Interviewer: We start with a nanobody against a Streptomyces protein of peptidase inhibitor family I36.

The target is: ALVAAALGLVMLQDAPSAEAAQGYERCPIGHACFFSERDGQGEMCGWYDDEEDWQKGIIVCDWGRDSAPRSAVNNGYQGDPLDDVQYYRGAAYEEPLGCLQSNEARNLSPVAVRSLKWLPDC

The starting design is: QVQLVESGGGLVQAGGSLRLSCAASGRPVSEYTTGWFRQAPGKERDIVAAIDRPGGFTYYADSVKGRFTISRDNAKNTVYLQMNSLKPEDTAVYYCNAERRSRSLDDDEDSWGQGTQVTVSS

Backbone model:
């Protein structure tokens, strides 16, 4: 009973809720996206290419000025040579914070993010 | 390198509308993340709106959300900015920008048009 309950909880925790799946589905194919709330909820910023400063340049993440991202998804094309994405606390790829593998979605520690770069492997 | 020519600026009364065009030549505009920036006298050049290379993600500055719409016509190799409900604070020189910041490729490119004046009278 406890083993079955634990496996049931693991299965529920491993599978995204319907709300989380709908939140992450907002991220267009080929992009990495970051969300202002957990589980793909809230406002979204997304990038197809490398981004050296979330707050300057062409694609800007306005809410990221005042809020750390709380979840992210790598909806990049599986099998591209550069299909993992590393994200950084500083602009210009300074201070690496973490890396999302292809098709990975997860909740993040609430630390500011200012840049990201696509890599072949995390 | 892509060449960019803006048009469609002019003098308009508050509450009016204008459509800016950014005609690209030399390379397909779909190979670039493209956007509109504006610069009022004595101010820094600020992002207004942007559309990424695949067209899956757009960005709008808070000051123009709901009033401005960016679009791209790949067959005409042109990016547009539809500006509605114009206010005197929208007065600026508007610049079209096209850039490639592709995933760690050495083929980065950053091209600007010469700008088009928009003046909104009260």
């Amino acid at each position: 009973a406890l083993v079955a309950a634990a496996l049931g909880l693991v299965m529920l925790q491993d599978a995204p809720s319907a709300e989380a799946a709908q939140g992450y589905e907002r991220c267009p194919i080929g992009h990495a996206c970051f969300f202002s709330e957990r589980d793909g909820q809230g406002e979204m910023c997304g990038w197809y290419d490398d981004e050296e400063d979330w707050q300057k340049g062409i694609i800007v993440c306005d809410w990221g000025r005042d809020s750390a991202p709380r979840s992210a998804v790598n909806n990049g094309y599986q099998g591209d040579p550069l299909d993992d994405v590393q994200y950084y606390r500083g602009a210009a790829y300074e201070e690496p914070l973490g890396c999302l593998q292809s098709n990975e979605a997860r909740n993040l520690s609430p630390v500011a993010v200012r840049s990201l770069k696509w890599l072949p492997d995390c | 390198q892509v060449q960019l020519v803006e048009s469609g600026g002019g003098l308009v009364q508050a509450g009016g509308s204008l459509r800016l065009s950014c005609a690209a030549s030399g390379r397909p505009v779909s190979e670039y993340t493209t956007g509109w920036f504006r610069q009022a006298p004595g101010k820094e050049r600020d992002i207004v709106a942007a559309i990424d290379r695949p067209g899956g993600f757009t960005y709008y500055a808070d000051s123009v959300k709901g009033r401005f719409t960016i679009s791209r016509d790949n067959a005409k190799n042109t990016v547009y900015l539809q500006m509605n409900s114009l206010k005197p604070e929208d007065t600026a020189v508007y610049y079209c920008n096209a850039e490639r910041r592709s995933r760690s490729l050495d083929d980065d490119e950053d091209s600007w048009g010469q700008g088009t004046q928009v003046t909104v009278s009260s």

How does it sit?

Designer: The structures are computed, as is every verdict on whether binding rises, falls or holds; nothing is measured. Binder residues T33, F37, I47, A50 and E99 surround the target's I58. CDR2 lies along the target's M44 to D49, while R103 in CDR3 reaches toward its D80, L82 and W118.

Interviewer: Take the binder swaps D52T and R53H. D52 hydrogen-bonds to the target's H31; R53 rests on its Y48 and forms a salt bridge with its D49. Does binding improve?

Designer: No, predicted binding declines sharply, and no reliable pose emerges. Losing both polar links may be responsible.

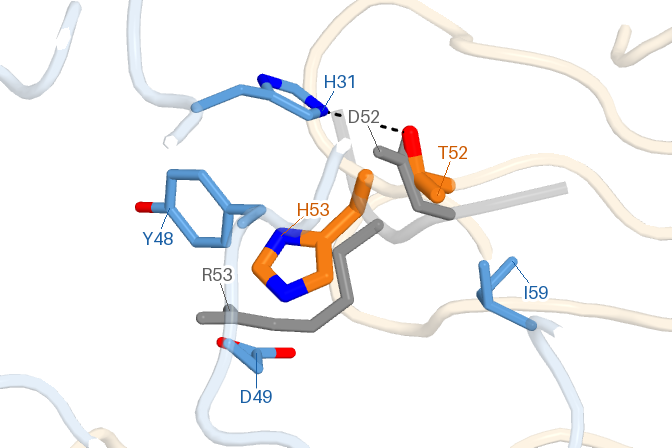
D52T and R53H near target H31, Y48 and D49, with old side chains gray, new ones orange and target residues blue. Dashes in these pictures mark polar contacts in a single prediction; only those that persist from model to model count as bonds in the text.

Interviewer: T33 touches the target's I58 and I59, and S104 grazes its D50 and L82. Is T33S with S104T beneficial, detrimental or neutral?

Designer: Neutral, by prediction, so neither is kept. S33 holds only I58, and T104 grazes L82. Binder D52 picks up the target's I59, perhaps compensating, while R103 loses its salt bridge to the target's D80.

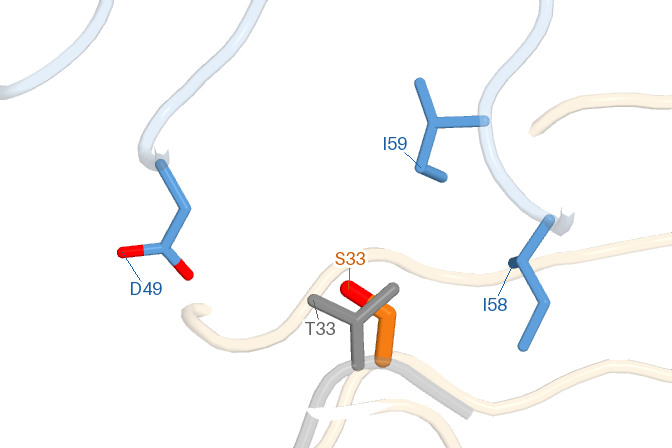
T33S beside target D49, I58 and I59.

Interviewer: P54 leans on the target's Y48, and F57 covers its M44, C45, G46 and I59. Where does P54L with F57W stand against the working design?

Designer: Far behind in the predictions, with no trustworthy placement. Enlarging two nearby side chains might crowd CDR2, but I can't separate their effects.

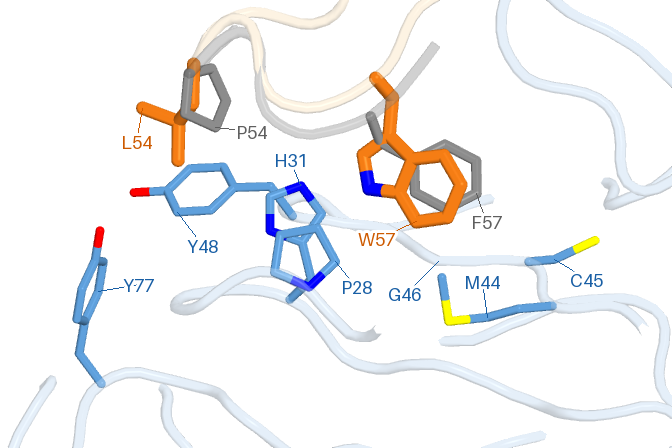
P54L and F57W near target M44, C45, G46 and Y48.

Interviewer: D52E and F57P change the partners of the target's H31 and its M44 to G46 strand. Harmful or helpful?

Designer: Very harmful, as modelled, and the pose is uncertain. Glutamate may overreach the hydrogen bond, while proline removes the aromatic face and constrains the backbone.

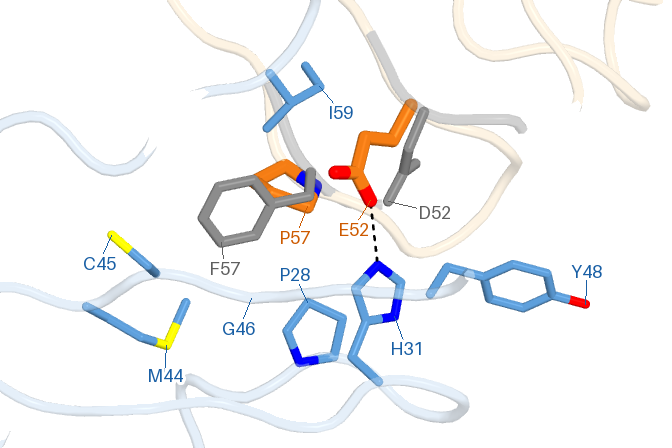
D52E and F57P near target H31, M44, C45 and G46.

Interviewer: G35 just brushes the target's I58, and R53 pairs with its D49. Tell me if G35M with R53H compromises binding.

Designer: Yes, predicted binding suffers badly, with no dependable pose. Histidine is short and mostly uncharged, probably a poor partner for D49, though methionine may contribute.

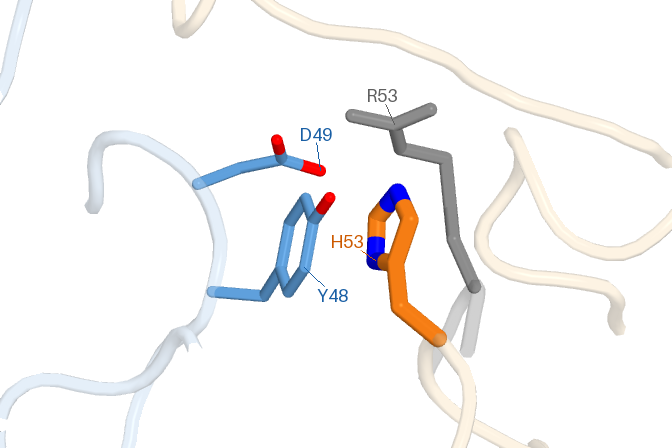
R53H beside target Y48 and D49.

Interviewer: G35Y and A50V both lie by the target's I58, which G35 skims and A50 presses against. An improvement?

Designer: No, a large predicted step backward, without a credible pose. Those small residues probably leave the room I58 needs.

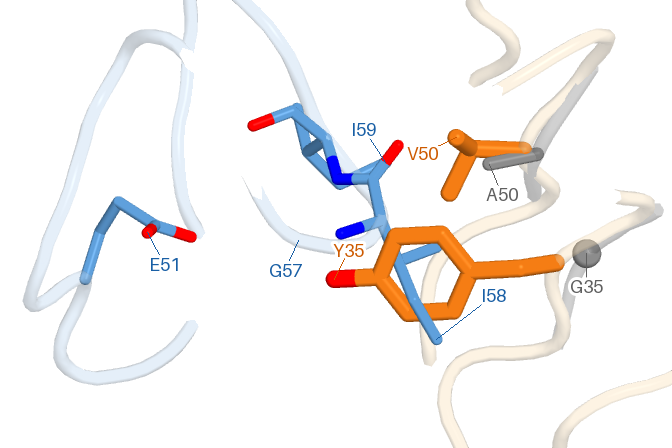
G35Y and A50V near target I58 and I59, with the variant overlaid on the earlier pose.

Interviewer: Now D52Y and R103T. D52 bonds to the target's H31. R103 hydrogen-bonds to the target backbone at G30, Y48 and L82, pairs with its D80, and lies against its L82 and W118. Does binding improve?

Designer: No, computed binding falls steeply and the placement is unresolved. Threonine seems too short for arginine's network, and tyrosine may not fit by H31.

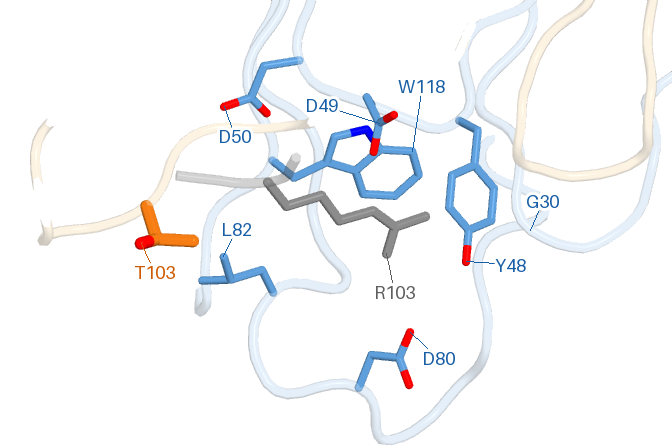
R103T near target G30, Y48, D80, L82 and W118, with the variant overlaid on the earlier pose.

Interviewer: G35 lightly touches the target's I58, and G56 its P28 and H31. Which label fits G35M with G56I?

Designer: Strongly detrimental, the predictions say, with no convincing pose. Replacing glycines could cause crowding or strain the CDR2 turn.

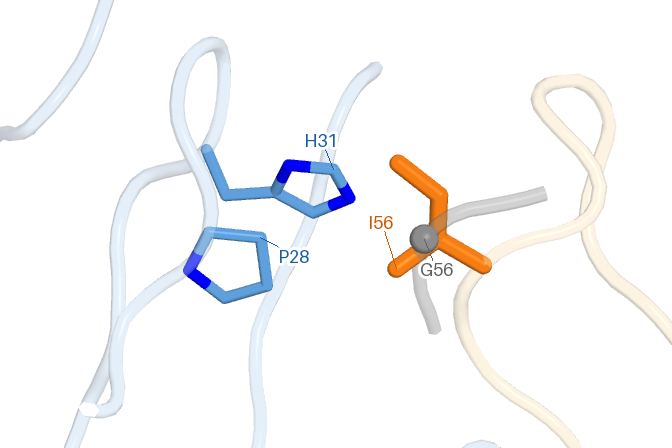
G56I beside target P28 and H31.

Interviewer: F57 covers the target's M44 to G46, and R103 reaches its L82 and W118. Where does F57S with R103V stand?

Designer: Far behind, as computed, and it finds no settled position. Both swaps shorten side chains with broad contacts, plausibly weakening two anchors together.

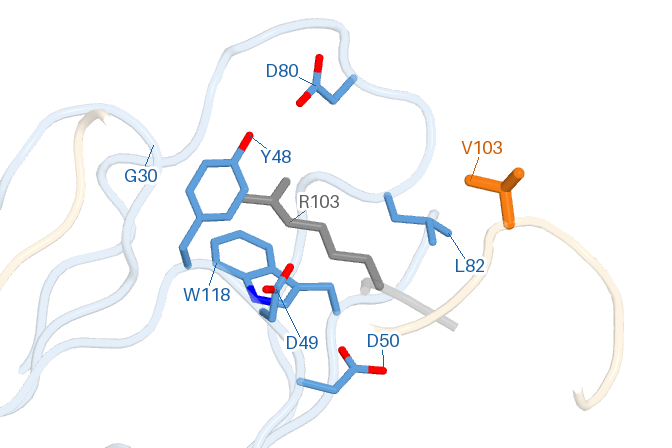
R103V near target D80, L82 and W118, with the variant overlaid on the earlier pose.

Interviewer: A50 meets the target's I58; Y59 lies against its V60 and D62, hydrogen-bonding to the latter. Is A50F with Y59L harmful or helpful?

Designer: Predicted to be very harmful, leaving the pose in doubt. I suspect phenylalanine crowds I58, although leucine's part is unknown.

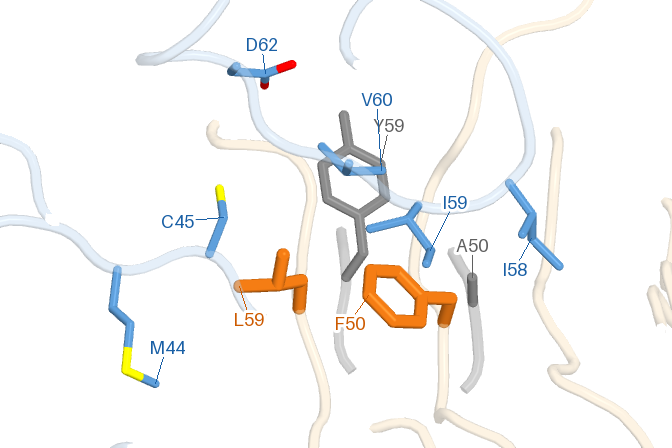
A50F and Y59L near target I58, V60 and D62.

Interviewer: D52H and R53K replace the partners of the target's H31 and of its Y48 and D49. Is binding compromised?

Designer: Yes, severely in the model, with no reliable arrangement. Lysine keeps the positive charge, so either arginine's shape matters or changing D52 is enough to hurt.

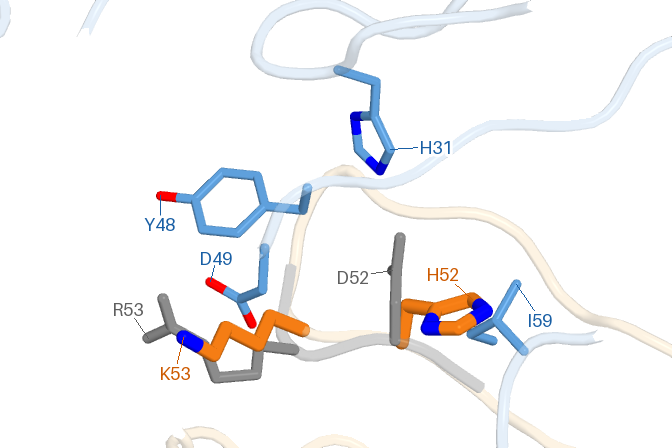
D52H and R53K near target H31, Y48 and D49, with the variant overlaid on the earlier pose.

Interviewer: T33 contacts the target's I58 and I59, and Y59 its V60 and D62. Is T33N with Y59E an improvement?

Designer: Yes, a predicted improvement, and both swaps enter the working design. N33 keeps both isoleucines, while E59 only grazes the target's M44. Binder D52 gains the target's I59, which F57 trades for the target's H31 and C33. Binder D62 also no longer sits near the target's own D62. Relieving that repulsion may help, but neither swap can be credited alone.

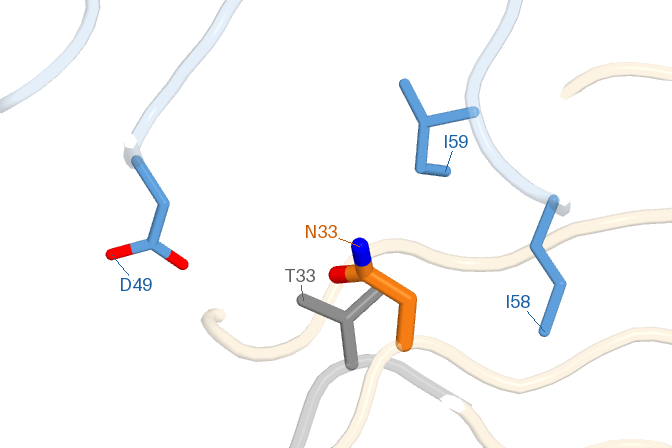
T33N beside target D49, I58 and I59.

Interviewer: S102 shares a backbone hydrogen bond with the target's D50. R103 still bonds to the target backbone and touches its L82 and W118. Does S102H with R103M improve binding?

Designer: No, predicted binding declines. Neither new residue holds a steady contact, and binder R101 shifts from the target's D49 to a salt bridge with its E51. Methionine lacks arginine's hydrogen-bond donors, which probably loosens CDR3.

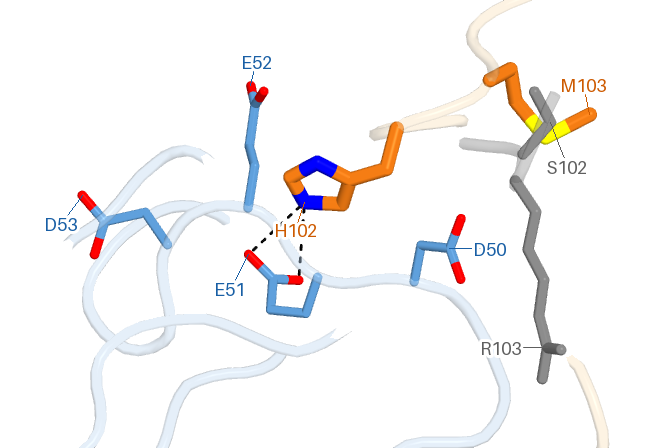
S102H and R103M near target D50, E51 and E52, with the old binder overlaid on the new pose.

Interviewer: R53 engages the target's Y48 and D49. E99 touches its I58 and bonds to that backbone, close to its like-charged E51. Which label fits R53I with E99D?

Designer: Heavily detrimental, by prediction, with no believable pose. Isoleucine cannot make the salt bridge, and aspartate may fall short of the backbone.

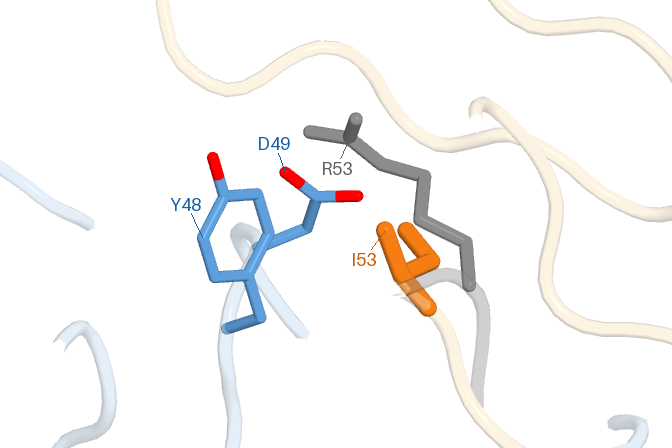
R53I beside target Y48 and D49.

Interviewer: P54 rests on the target's Y48, and F57 now spans its P28, H31, C33 and M44 to G46. Where does P54V with F57W stand?

Designer: Ahead, as modelled, so both join the working design. V54 keeps Y48, and W57 covers the target's P28, M44 to G46 and I59. Binder R53 adds packing against the target's D49, E59 reaches its I59, and R101 pairs with its E51. Tryptophan's broad ring may suit this surface. It fared badly alongside L54, so the residue at 54 or the intervening swaps probably matter.

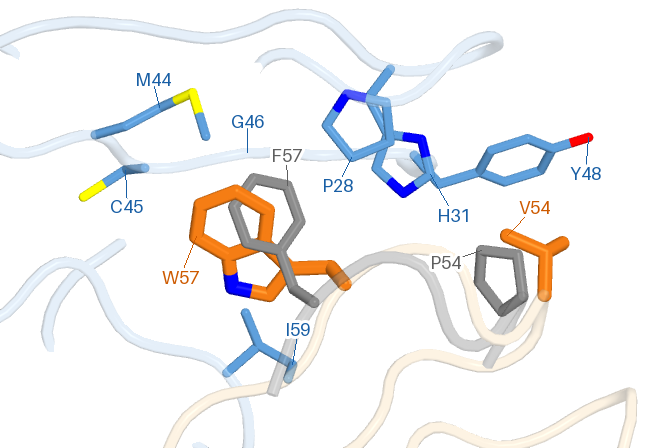
P54V and F57W near target P28, M44, C45, G46, Y48 and I59.

Interviewer: Consider W57M and R103H. W57 covers that patch, and R103 has its backbone bonds plus the target's D80, L82 and W118. Harmful or helpful?

Designer: Harmful, according to the predictions. M57 keeps most of the patch, exchanging the target's I59 for H31, but H103 meets only the target's D50, hydrogen-bonding to it. Binder S102 loses its backbone bond, and the binder's E59 and R101 each lose packing. The missing arginine network looks the likelier cause.

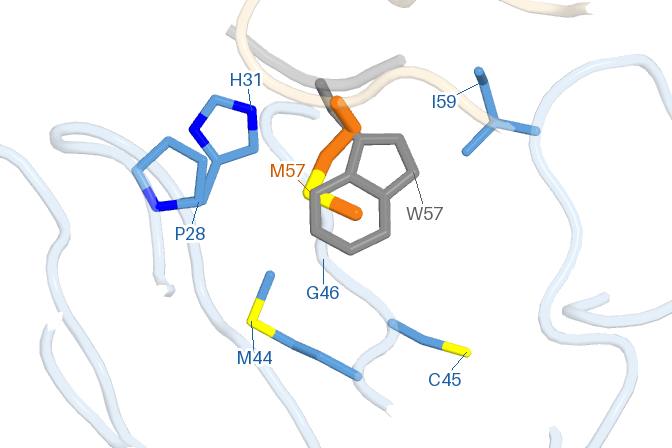
W57M near target P28, H31, M44, C45, G46 and I59.

Interviewer: N33 touches the target's I58 and I59, and S102 bonds to its D50 backbone. Does N33G with S102Y compromise binding?

Designer: Yes, predicted binding drops greatly and no clear pose remains. Glycine offers the isoleucines no side chain, and tyrosine may displace CDR3.

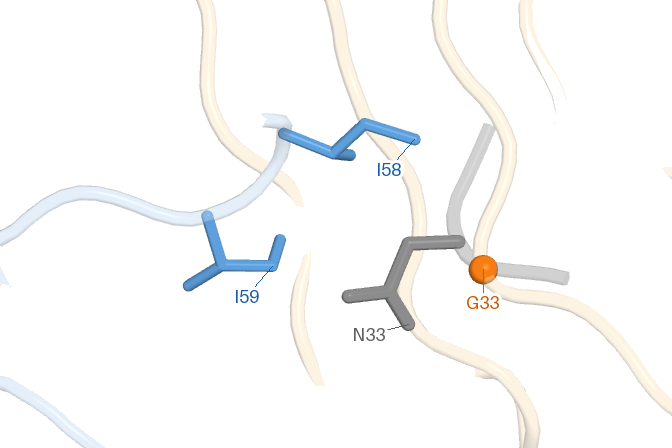
N33G beside target I58 and I59.

Interviewer: Which design is best overall?

Designer: The one carrying T33N, P54V, F57W and Y59E. It is predicted to bind far better than the start, with a confidently modelled interface.

Its sequence is: QVQLVESGGGLVQAGGSLRLSCAASGRPVSEYNTGWFRQAPGKERDIVAAIDRVGGWTEYADSVKGRFTISRDNAKNTVYLQMNSLKPEDTAVYYCNAERRSRSLDDDEDSWGQGTQVTVSS

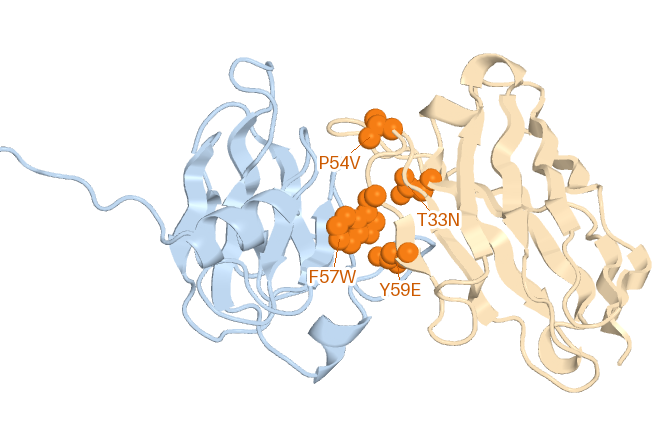
The final complex, with the target pale blue, the binder pale orange and side chains differing from the start as orange spheres.

Interviewer: What does this target want from a binder?

Designer: The predictions favor a snug seat for its I58 and I59: small binder residues at 35 and 50, with N33, F37, N97 and E99 around them. In CDR2 they favor aspartate at 52 for the target's H31, arginine at 53 for its Y48 and D49, compact valine at 54, and a broad aromatic at 57 over its M44 to G46. Position 59 can do without its tyrosine. In CDR3, they favor R101 and S102 facing the target's acidic D49 to E51, and arginine at 103 for its backbone bonds and reach to the target's D80, L82 and W118.

They disfavor bulk at 35, 50, 56 or 102, stripping the side chain from 33, and replacing D52, R53 or R103. Since the swaps came in pairs, each single-position preference remains an inference.